A minibinder for a DUF3168 domain-containing protein from Bacteroides

The surface covered by the binder comprised several strands of the target, a neighbouring helix rich in arginine and lysine, and the adjoining loops. The 63-residue binder met it with two helices and the long loop between them. All structures and outcomes here came from computation, not measurement, and real binding may differ.

Target: MADEFDIIDYVYDAVVAANTGLTVYKDRSITGEANNHIVINHLNLNEGDDEVTDFVSLLPVNVNVFIKLNQNGMIDRAAMKVAVRSIRTSIKNISTINGQYRHAHIEWTGRIENLKDGFDCMNIRIVFETDK

Starting binder: SSNLSVYEVQIAFDKWLKKNGIKPSELRNPDKEPEDDEAYDPFLYGSKISKAQKKFMKWYRAQ

Predicted structure:
Amino acid sequence: MADEFDIIDYVYDAVVAANTGLTVYKDRSITGEANNHIVINHLNLNEGDDEVTDFVSLLPVNVNVFIKLNQNGMIDRAAMKVAVRSIRTSIKNISTINGQYRHAHIEWTGRIENLKDGFDCMNIRIVFETDK
Amino acid sequence: SSNLSVYEVQIAFDKWLKKNGIKPSELRNPDKEPEDDEAYDPFLYGSKISKAQKKFMKWYRAQ
């Protein structure tokens, strides 16, 4: 039986297995991280015992890829594409790797502007849900 | 610059979506993603979610 902590570990293992060469953090990076890095966090959208949200069983996980801006302050699109492609491929294999059926899918992949100074951010949203 | 928590910002985004009646499925690019991730371009295929994030971040930072 998977819970939110197990799901974060599955996502973490998949991101590590993507072999991006970037440091992978759970929850938050170190203060003052200046290098390209990845932060994985779980979003608990149920702030209490909401029976409707419990029945939906949505367990969103964010994989945030931070690629430092070039010395000109410009986005390094090539570095971001490489990292995002590798991570997306590895995440799609989670259920295959575990040999269990998980209703995990990539809900979106998109930029978050102005999230962390000096970095471009690409957010990969993964949802683990009880389908049907 | 302000001290933004990545976690708190992302929680606030999901609450902002619910408040505005926006379903996550509405933010995927419906037109096409390539089946093969080797051809995937996050700057091309994530335009709907990226626009929503930009609108949200502008609002959030103005608080």
């Amino acid at each position: 039986m998977a819970d939110e902590f197990d799901i974060i570990d599955y996502v973490y293992d998949a991101v590590v297995a993507a072999n991006t060469g970037l440091t992978v953090y759970k929850d938050r990076s170190i203060t003052g991280e200046a290098n390209n890095h990845i932060v994985i966090n779980h979003l608990n959208l149920n702030e209490g015992d909401d029976e409707v949200t419990d029945f939906v069983s949505l367990l969103p996980v964010n994989v945030n890829v931070f690629i430092k801006l070039n010395q000109n302050g410009m986005i390094d699109r090539a570095a971001m594409k490489v990292a995002v492609r590798s991570i997306r491929t590895s995440i799609k294999n989670i259920s295959t790797i575990n040999g269990q059926y998980r209703h995990a899918h990539i809900e979106w992949t998109g930029r978050i502007e102005n999230l962390k100074d000096g970095f471009d951010c690409m957010n990969i949203r993964i949802v683990f849900e009880t389908d049907k | 610059s302000s001290n933004l928590s990545v976690y708190e910002v992302q929680i606030a985004f999901d609450k902002w979506l619910k408040k505005n009646g926006i379903k996550p499925s509405e933010l995927r690019n419906p037109d096409k993603e390539p089946e093969d991730d080797e051809a995937y371009d996050p700057f091309l295929y994530g335009s709907k979610i990226s626009k929503a994030q930009k609108k949200f971040m502008k609002w959030y930072r103005a608080q």

Each mutant carried several substitutions in the binder and was compared with the template, the best design up to that point.

1. Tyrosine 7 to lysine, glutamine 10 to asparagine and arginine 28 to glutamate gave a mutant expected to bind more tightly than the starting design. In the first helix, Lys7 gave up tyrosine's contact with target Leu43 but formed a salt bridge with target Asp27. The shorter Asn10 kept hydrogen bonds to target Asn41 and Asn64, while loop residue Glu28 let go of target Glu107. No single substitution could be credited, and all three entered the template.

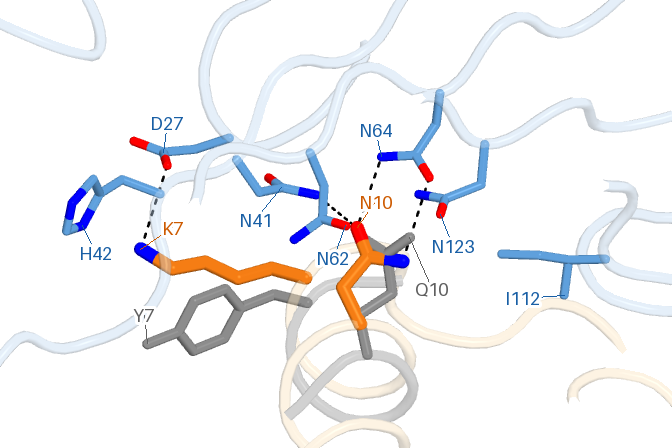
Tyrosine 7 to lysine and glutamine 10 to asparagine near target Asp27, Asn41 and Asn64, with old side chains gray, new ones orange and target residues blue. The close-ups each come from a single predicted structure, whose polar contacts are dashed; the description keeps to bonds found in a majority of the models.

2. With asparagine 10 to glutamine, proline 24 to glutamate, glutamate 35 to aspartate and glutamine 53 to asparagine, the template was predicted to remain much the better binder. Gln10 regained a hydrogen bond to target Asn62 and Asn53 found the backbone of target Glu113, but Glu24 brought negative charge beside target Glu107. Repulsion there may have outweighed the added bonds.

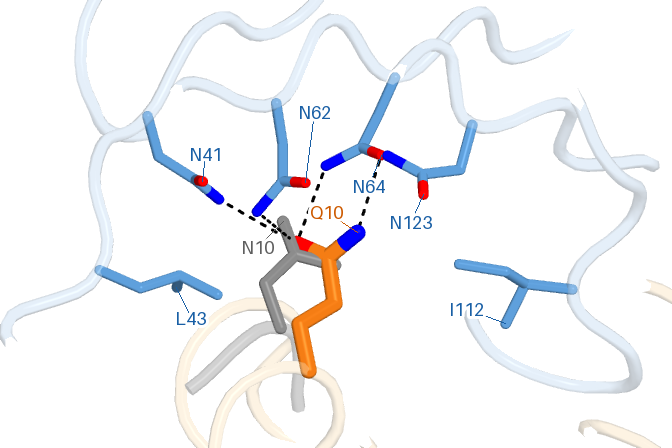
Asparagine 10 to glutamine near target Asn41, Asn62 and Asn64.

3. For isoleucine 11 to asparagine, aspartate 14 to tyrosine and phenylalanine 43 to aspartate, the prediction was weakened binding. Tyr14 lost the salt bridge to target Arg125. In the second helix, Asp43 paired with target Arg77 and Arg111 but abandoned the ring's contacts with target Ile75, Met80 and Met122. Exposed ion pairs probably compensated poorly for that nonpolar packing.

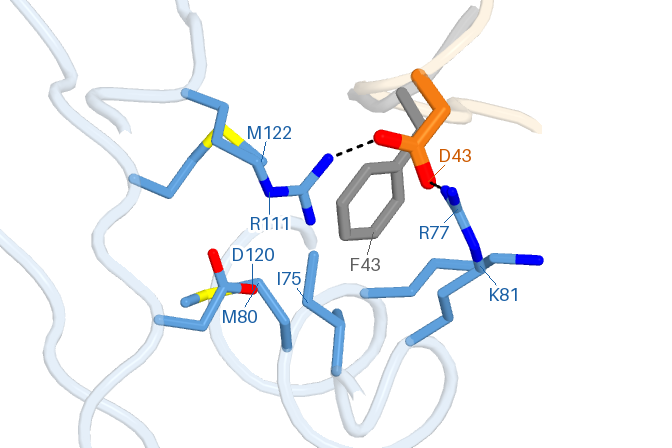
Phenylalanine 43 to aspartate among target Arg77, Met80, Arg111 and Met122.

4. One would expect lysine 7 to glycine, phenylalanine 13 to histidine and arginine 61 to asparagine to weaken binding greatly. No reliable complex emerged. In the template these residues had touched target Asp27, Trp108 and Asn114, respectively. Glycine may have loosened the first helix, and histidine offered the tryptophan a more polar partner.

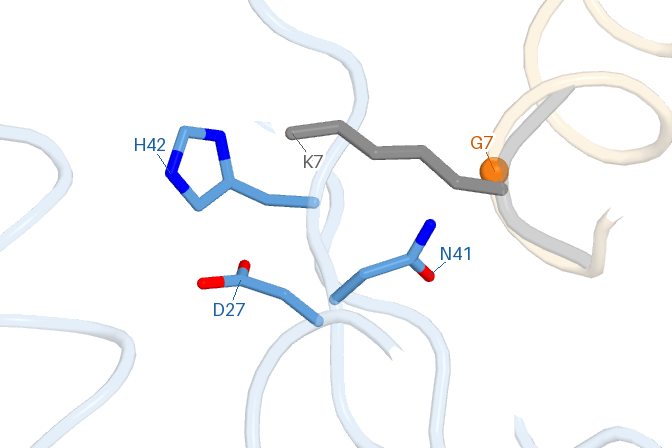
Lysine 7 to glycine near target Asp27 and Asn41.

5. If glutamate 33 to aspartate, glutamate 35 to histidine and aspartate 37 to glutamate were adopted, the template was expected to win by a wide margin. The binder shifted, and the shorter Asp33 no longer reached target Arg88. Glu37 kept its salt bridges but lost hydrogen bonding to target Thr89, and the loop's backbone bonds to target Arg85 disappeared. Side-chain length, as well as charge, seemed to matter along this basic helix.

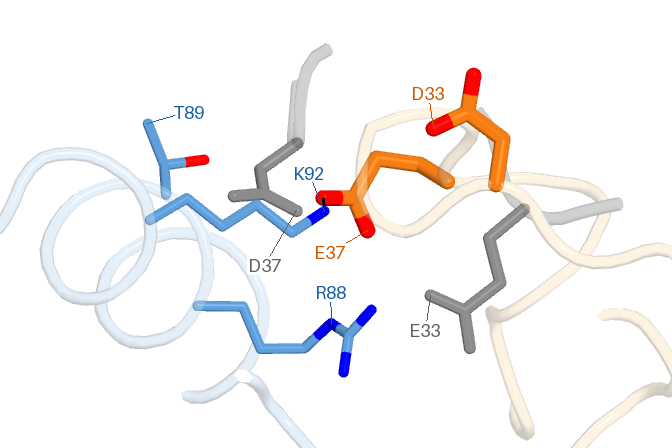
Aspartate 37 to glutamate and glutamate 33 to aspartate beside target Arg88, Thr89 and Lys92.

6. Asparagine 10 to tryptophan, phenylalanine 13 to isoleucine, leucine 17 to isoleucine and glutamate 38 to leucine were judged to weaken predicted binding severely. The model could not place this mutant with confidence. Tryptophan was probably too bulky for the polar site between target Asn41 and Asn64, and both isoleucines altered residues that had rested against target Trp108.

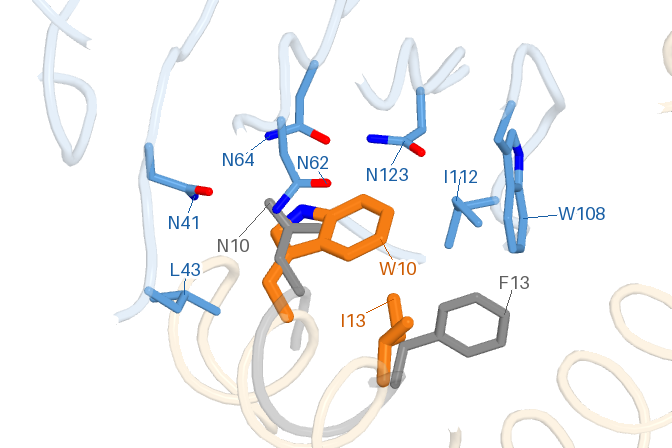
Asparagine 10 to tryptophan and phenylalanine 13 to isoleucine near target Asn41, Asn64 and Trp108.

7. The mutant with leucine 27 to arginine, aspartate 37 to glycine, phenylalanine 43 to leucine and glycine 46 to aspartate was expected to bind far more weakly. Its position was unresolved. Glycine could not reproduce the salt bridges from Asp37 to target Arg88 and Lys92, and leucine presumably filled less of the site around target Met80 and Met122.

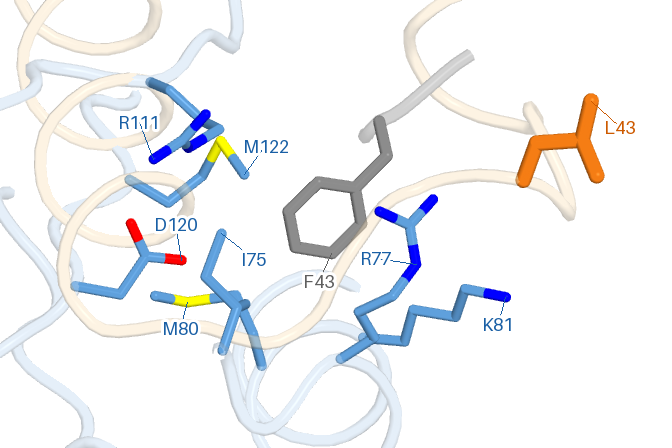
Phenylalanine 43 to leucine near target Ile75, Met80 and Met122.

8. With serine 2 to arginine, lysine 7 to glutamate, proline 24 to methionine and glutamate 33 to arginine, the template was roughly matched in predicted binding. Met24 preserved contact with target Glu107 and Trp108. The charge reversals cost the salt bridges to target Asp27 and Arg88, and Glu7 now faced a like charge, which suggested that neither pairing was essential. The template was retained.

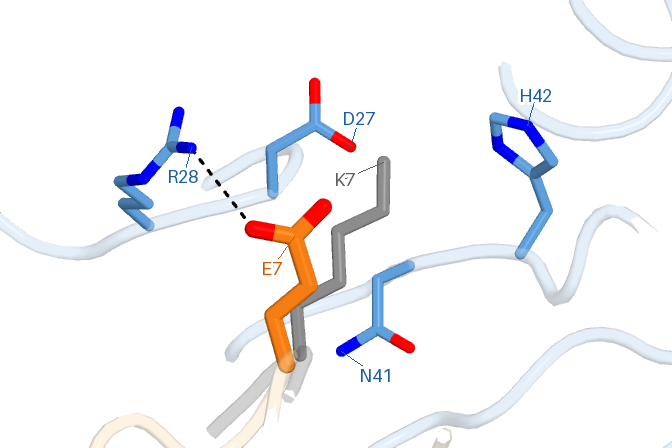
Lysine 7 to glutamate near target Asp27, Arg28 and Asn41.

9. For valine 6 to proline, phenylalanine 13 to valine and isoleucine 49 to valine, the forecast was much weaker binding. No dependable arrangement was found. Val6 had nestled against target Val39, Phe66 and Leu115, and proline may have distorted the start of its helix. The other substitutions both shrank side chains that had met target Trp108.

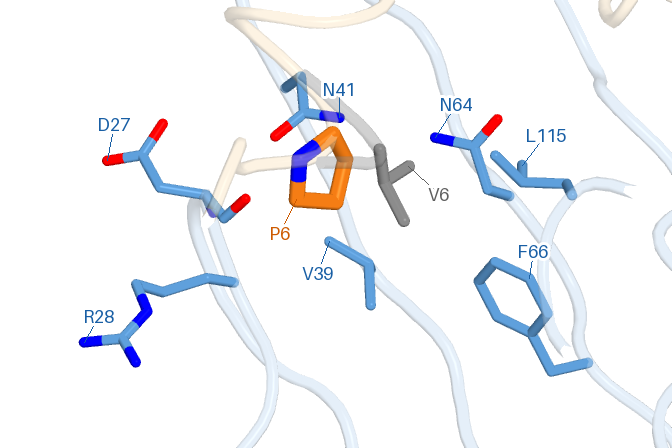
Valine 6 to proline near target Val39, Phe66 and Leu115.

10. One would expect valine 6 to leucine, proline 24 to tyrosine, glutamate 33 to arginine and lysine 54 to arginine to impair binding badly. The binding mode was uncertain. Because Arg33 had been tolerated in mutant 8, crowding seemed a likelier cause, either by Leu6 near target Phe66 or by Tyr24 near target Trp108.

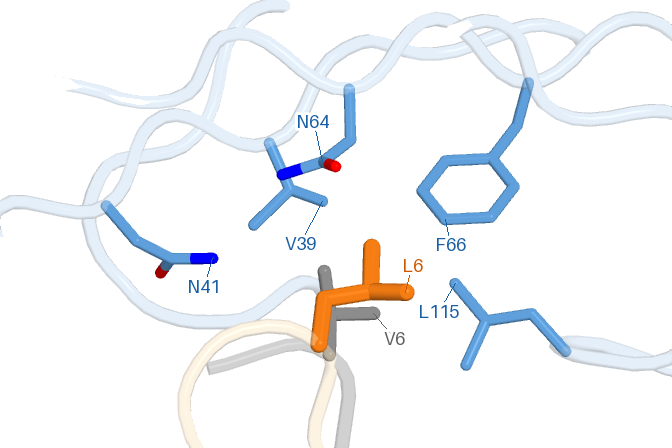
Valine 6 to leucine near target Asn64, Phe66 and Leu115.

11. Given lysine 7 to tyrosine, aspartate 14 to arginine, leucine 27 to isoleucine and serine 50 to aspartate, the template was predicted to stay far ahead. This mutant had no trustworthy placement. Tyr7 had been accommodated in the starting design, so suspicion fell more on Arg14, which reversed the charge facing target Arg125, and on Asp50, which replaced a serine bonded to the backbone of target Arg111.

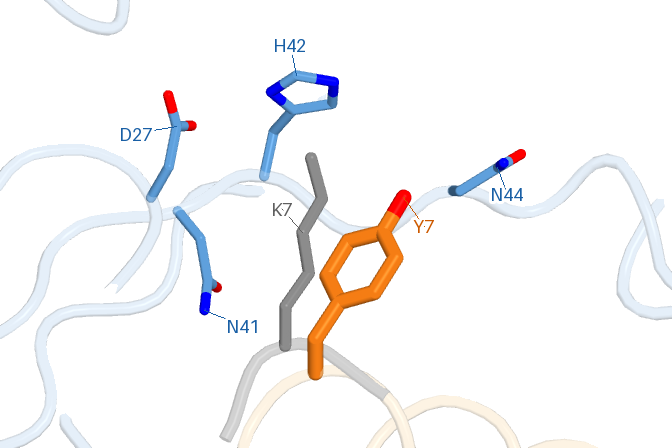
Lysine 7 to tyrosine near target Asp27 and Asn41.

12. Aspartate 37 to glutamine, isoleucine 49 to methionine, serine 50 to tyrosine and methionine 57 to glycine drew a prediction of greatly reduced binding. The model settled on no clear complex. Gln37 removed a charge facing target Arg88 and Lys92, Tyr50 added bulk where serine had lain close to target Arg111, and Gly57 removed the side chain touching target Ile112. Any of these could have contributed.

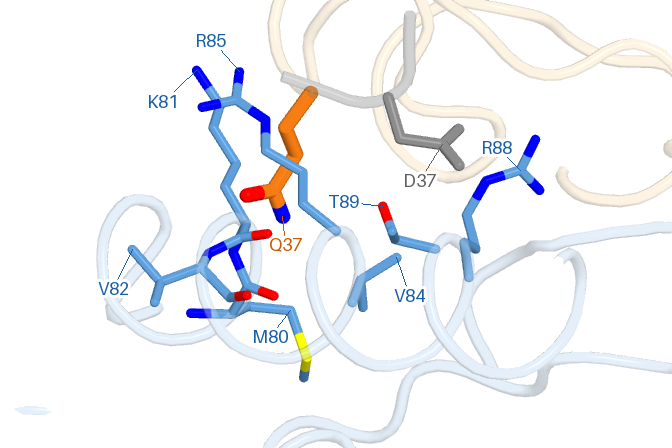
Aspartate 37 to glutamine near target Arg85, Arg88 and Thr89.

13. Serine 2 to lysine, serine 5 to aspartate, glutamate 28 to valine and phenylalanine 43 to tyrosine yielded a mutant expected to bind more tightly. Tyr43 kept most of the ring's packing and added a hydrogen bond to target Asp120. The previously idle positions 5 and 28 gained a salt bridge to target Arg28 and nonpolar contact with target Trp108, respectively, while Lys2 only grazed the surface. The gain could not be apportioned, and all four entered the template.

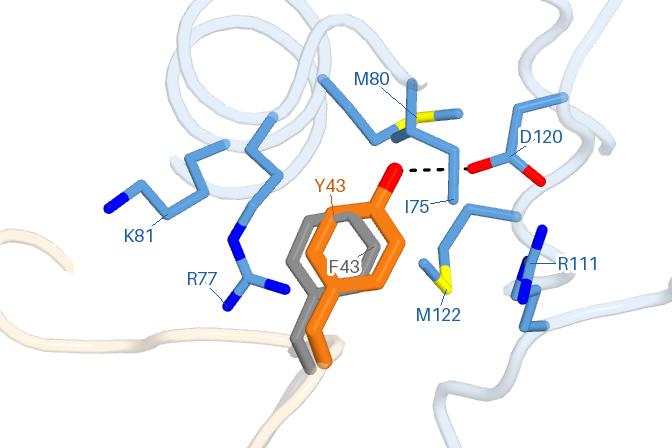
Phenylalanine 43 to tyrosine among target Ile75, Met80, Asp120 and Met122.

14. If phenylalanine 13 to leucine, leucine 17 to isoleucine, aspartate 41 to alanine and glutamine 53 to methionine went ahead, the new template was predicted to be much the stronger binder. Leu13 and Ile17 still touched target Trp108, but Ala41 lost the salt bridge to target Arg77. The binder shifted, and its acidic loop released target Arg88. Local changes had apparently disturbed the wider fit.

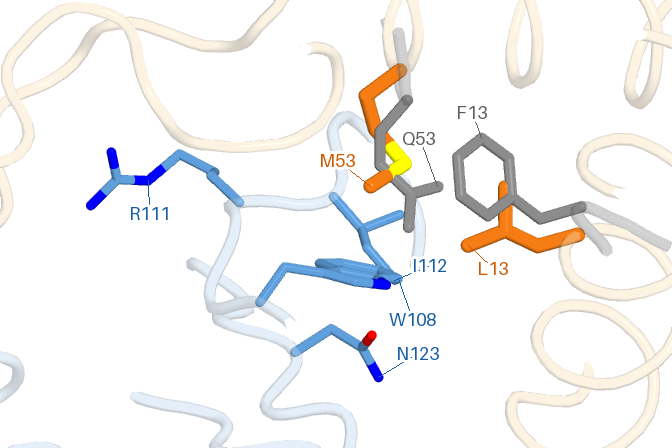
Glutamine 53 to methionine and phenylalanine 13 to leucine near target Ile112 and Trp108.

15. For asparagine 3 to tryptophan, lysine 15 to histidine, tyrosine 43 to tryptophan and methionine 57 to arginine, computed binding was weaker. Trp43 lost the hydrogen bond to target Asp120 and contact with target Ile75 and Arg111, suggesting a poorer fit for the larger ring. The binder's N-terminus also lost backbone bonds to target Leu115 and Asp117, although Arg57 gained one to target Asn114.

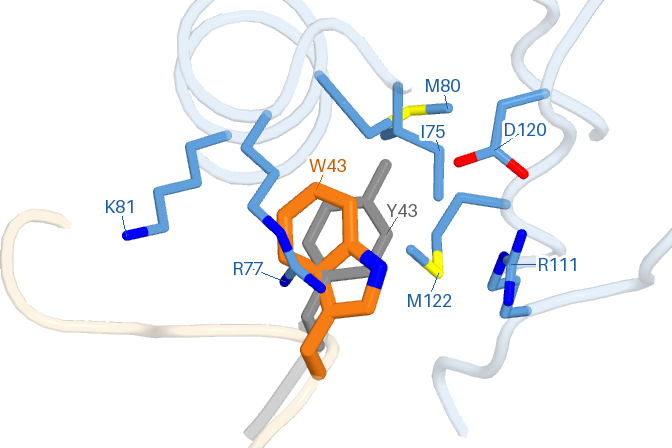
Tyrosine 43 to tryptophan near target Ile75, Arg111 and Asp120.

16. One would expect asparagine 10 to aspartate, aspartate 14 to glutamate, glutamate 38 to threonine and serine 50 to aspartate to weaken binding sharply. Most contacts survived, though binder Leu4 lost its backbone bond to target Leu115, and they did not explain so large a drop. One possibility was the cost of stripping water from the new carboxylates at positions 10 and 50.

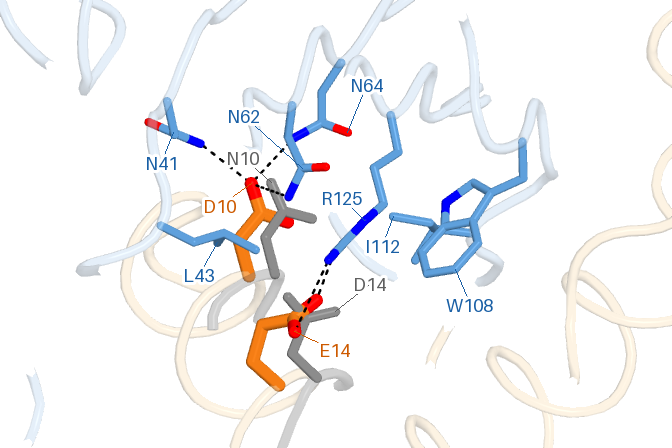
Asparagine 10 to aspartate and aspartate 14 to glutamate near target Asn41, Asn62, Asn64 and Arg125.

17. With leucine 4 to phenylalanine, lysine 7 to phenylalanine, proline 24 to serine and proline 42 to methionine, the template was about equalled in predicted binding. Phe4 added packing against target Leu115, Phe7 lay against target Asp27 and Arg28, and Ser24 hydrogen-bonded to target Glu107. Met42 lost proline's contacts with target Val84 and Met122, and binder Asp37 released target Arg88. Gains and losses seemingly balanced, and the template stood.

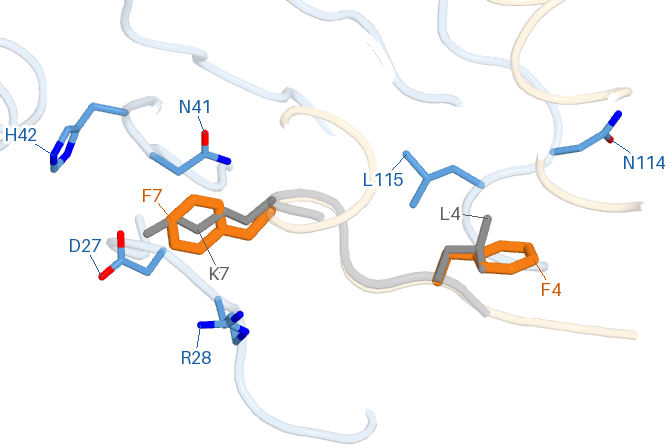
Lysine 7 to phenylalanine and leucine 4 to phenylalanine near target Asp27, Arg28 and Leu115.

18. For serine 1 to glutamine, valine 28 to isoleucine, serine 50 to aspartate and methionine 57 to glutamine, the prediction was weaker binding. Gln1 lost a hydrogen bond to target Asp117, Ile28 moved from target Trp108 to Glu107, and Gln57 exchanged packing against target Ile112 for a bond to the backbone of target Glu113. Reduced nonpolar contact may have contributed, as may Asp50, which appeared only in mutants that fared worse.

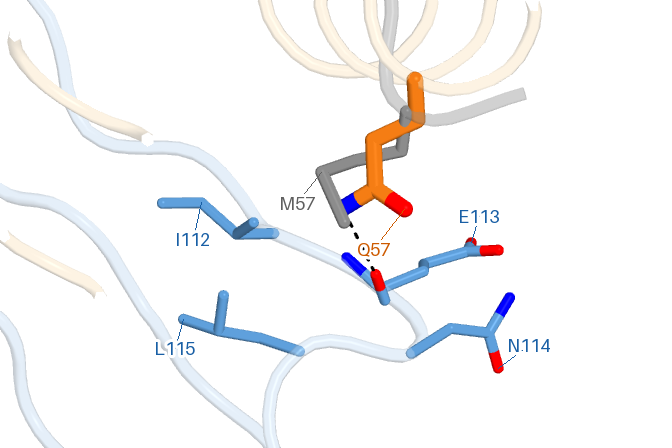
Methionine 57 to glutamine near target Ile112 and Glu113.

The best design overall was mutant 13, predicted to bind far better than the starting design and with a confidently modelled interface. It differed from the start at Lys2, Asp5, Lys7, Asn10, Val28 and Tyr43.

Final binder: SKNLDVKEVNIAFDKWLKKNGIKPSELVNPDKEPEDDEAYDPYLYGSKISKAQKKFMKWYRAQ

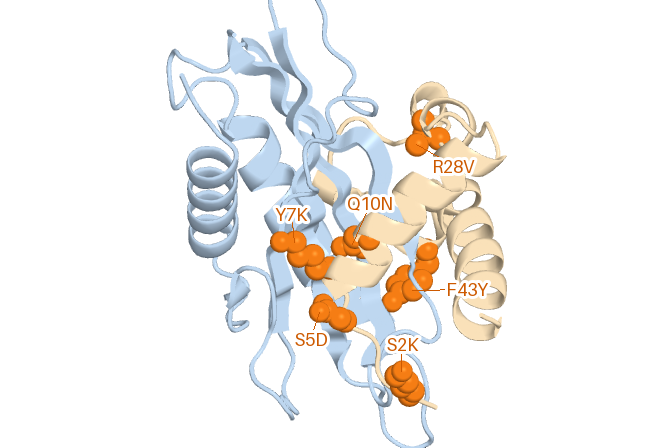
The final complex, with the target pale blue, the binder pale orange and the side chains that differ from the start as orange spheres.

Since substitutions always came in groups, the target's preferences could only be inferred. The predictions favored a nonpolar core on the binder: a compact valine at 6 against target Phe66 and Leu115, Phe13, Leu17, Val28 and Ile49 around target Trp108, and Met57 against target Ile112. At 43 they favored an aromatic ring of moderate size, with tyrosine also reaching target Asp120.

Among the binder's polar residues, they favored neutral asparagine at 10 beside target Asn41 and Asn64, and a small serine at 50 beside target Arg111. Aspartates at 5, 14, 37 and 41 suited target Arg28, Arg125, Lys92 and Arg77, respectively. Positions 7, 24 and 33 allowed more variety. The predictions argued against glycine or proline substitutions in the helices, larger residues at 6, 10 or 50, new negative charge at 10, 24, 43 or 50, and trading nonpolar packing for extra polar contacts.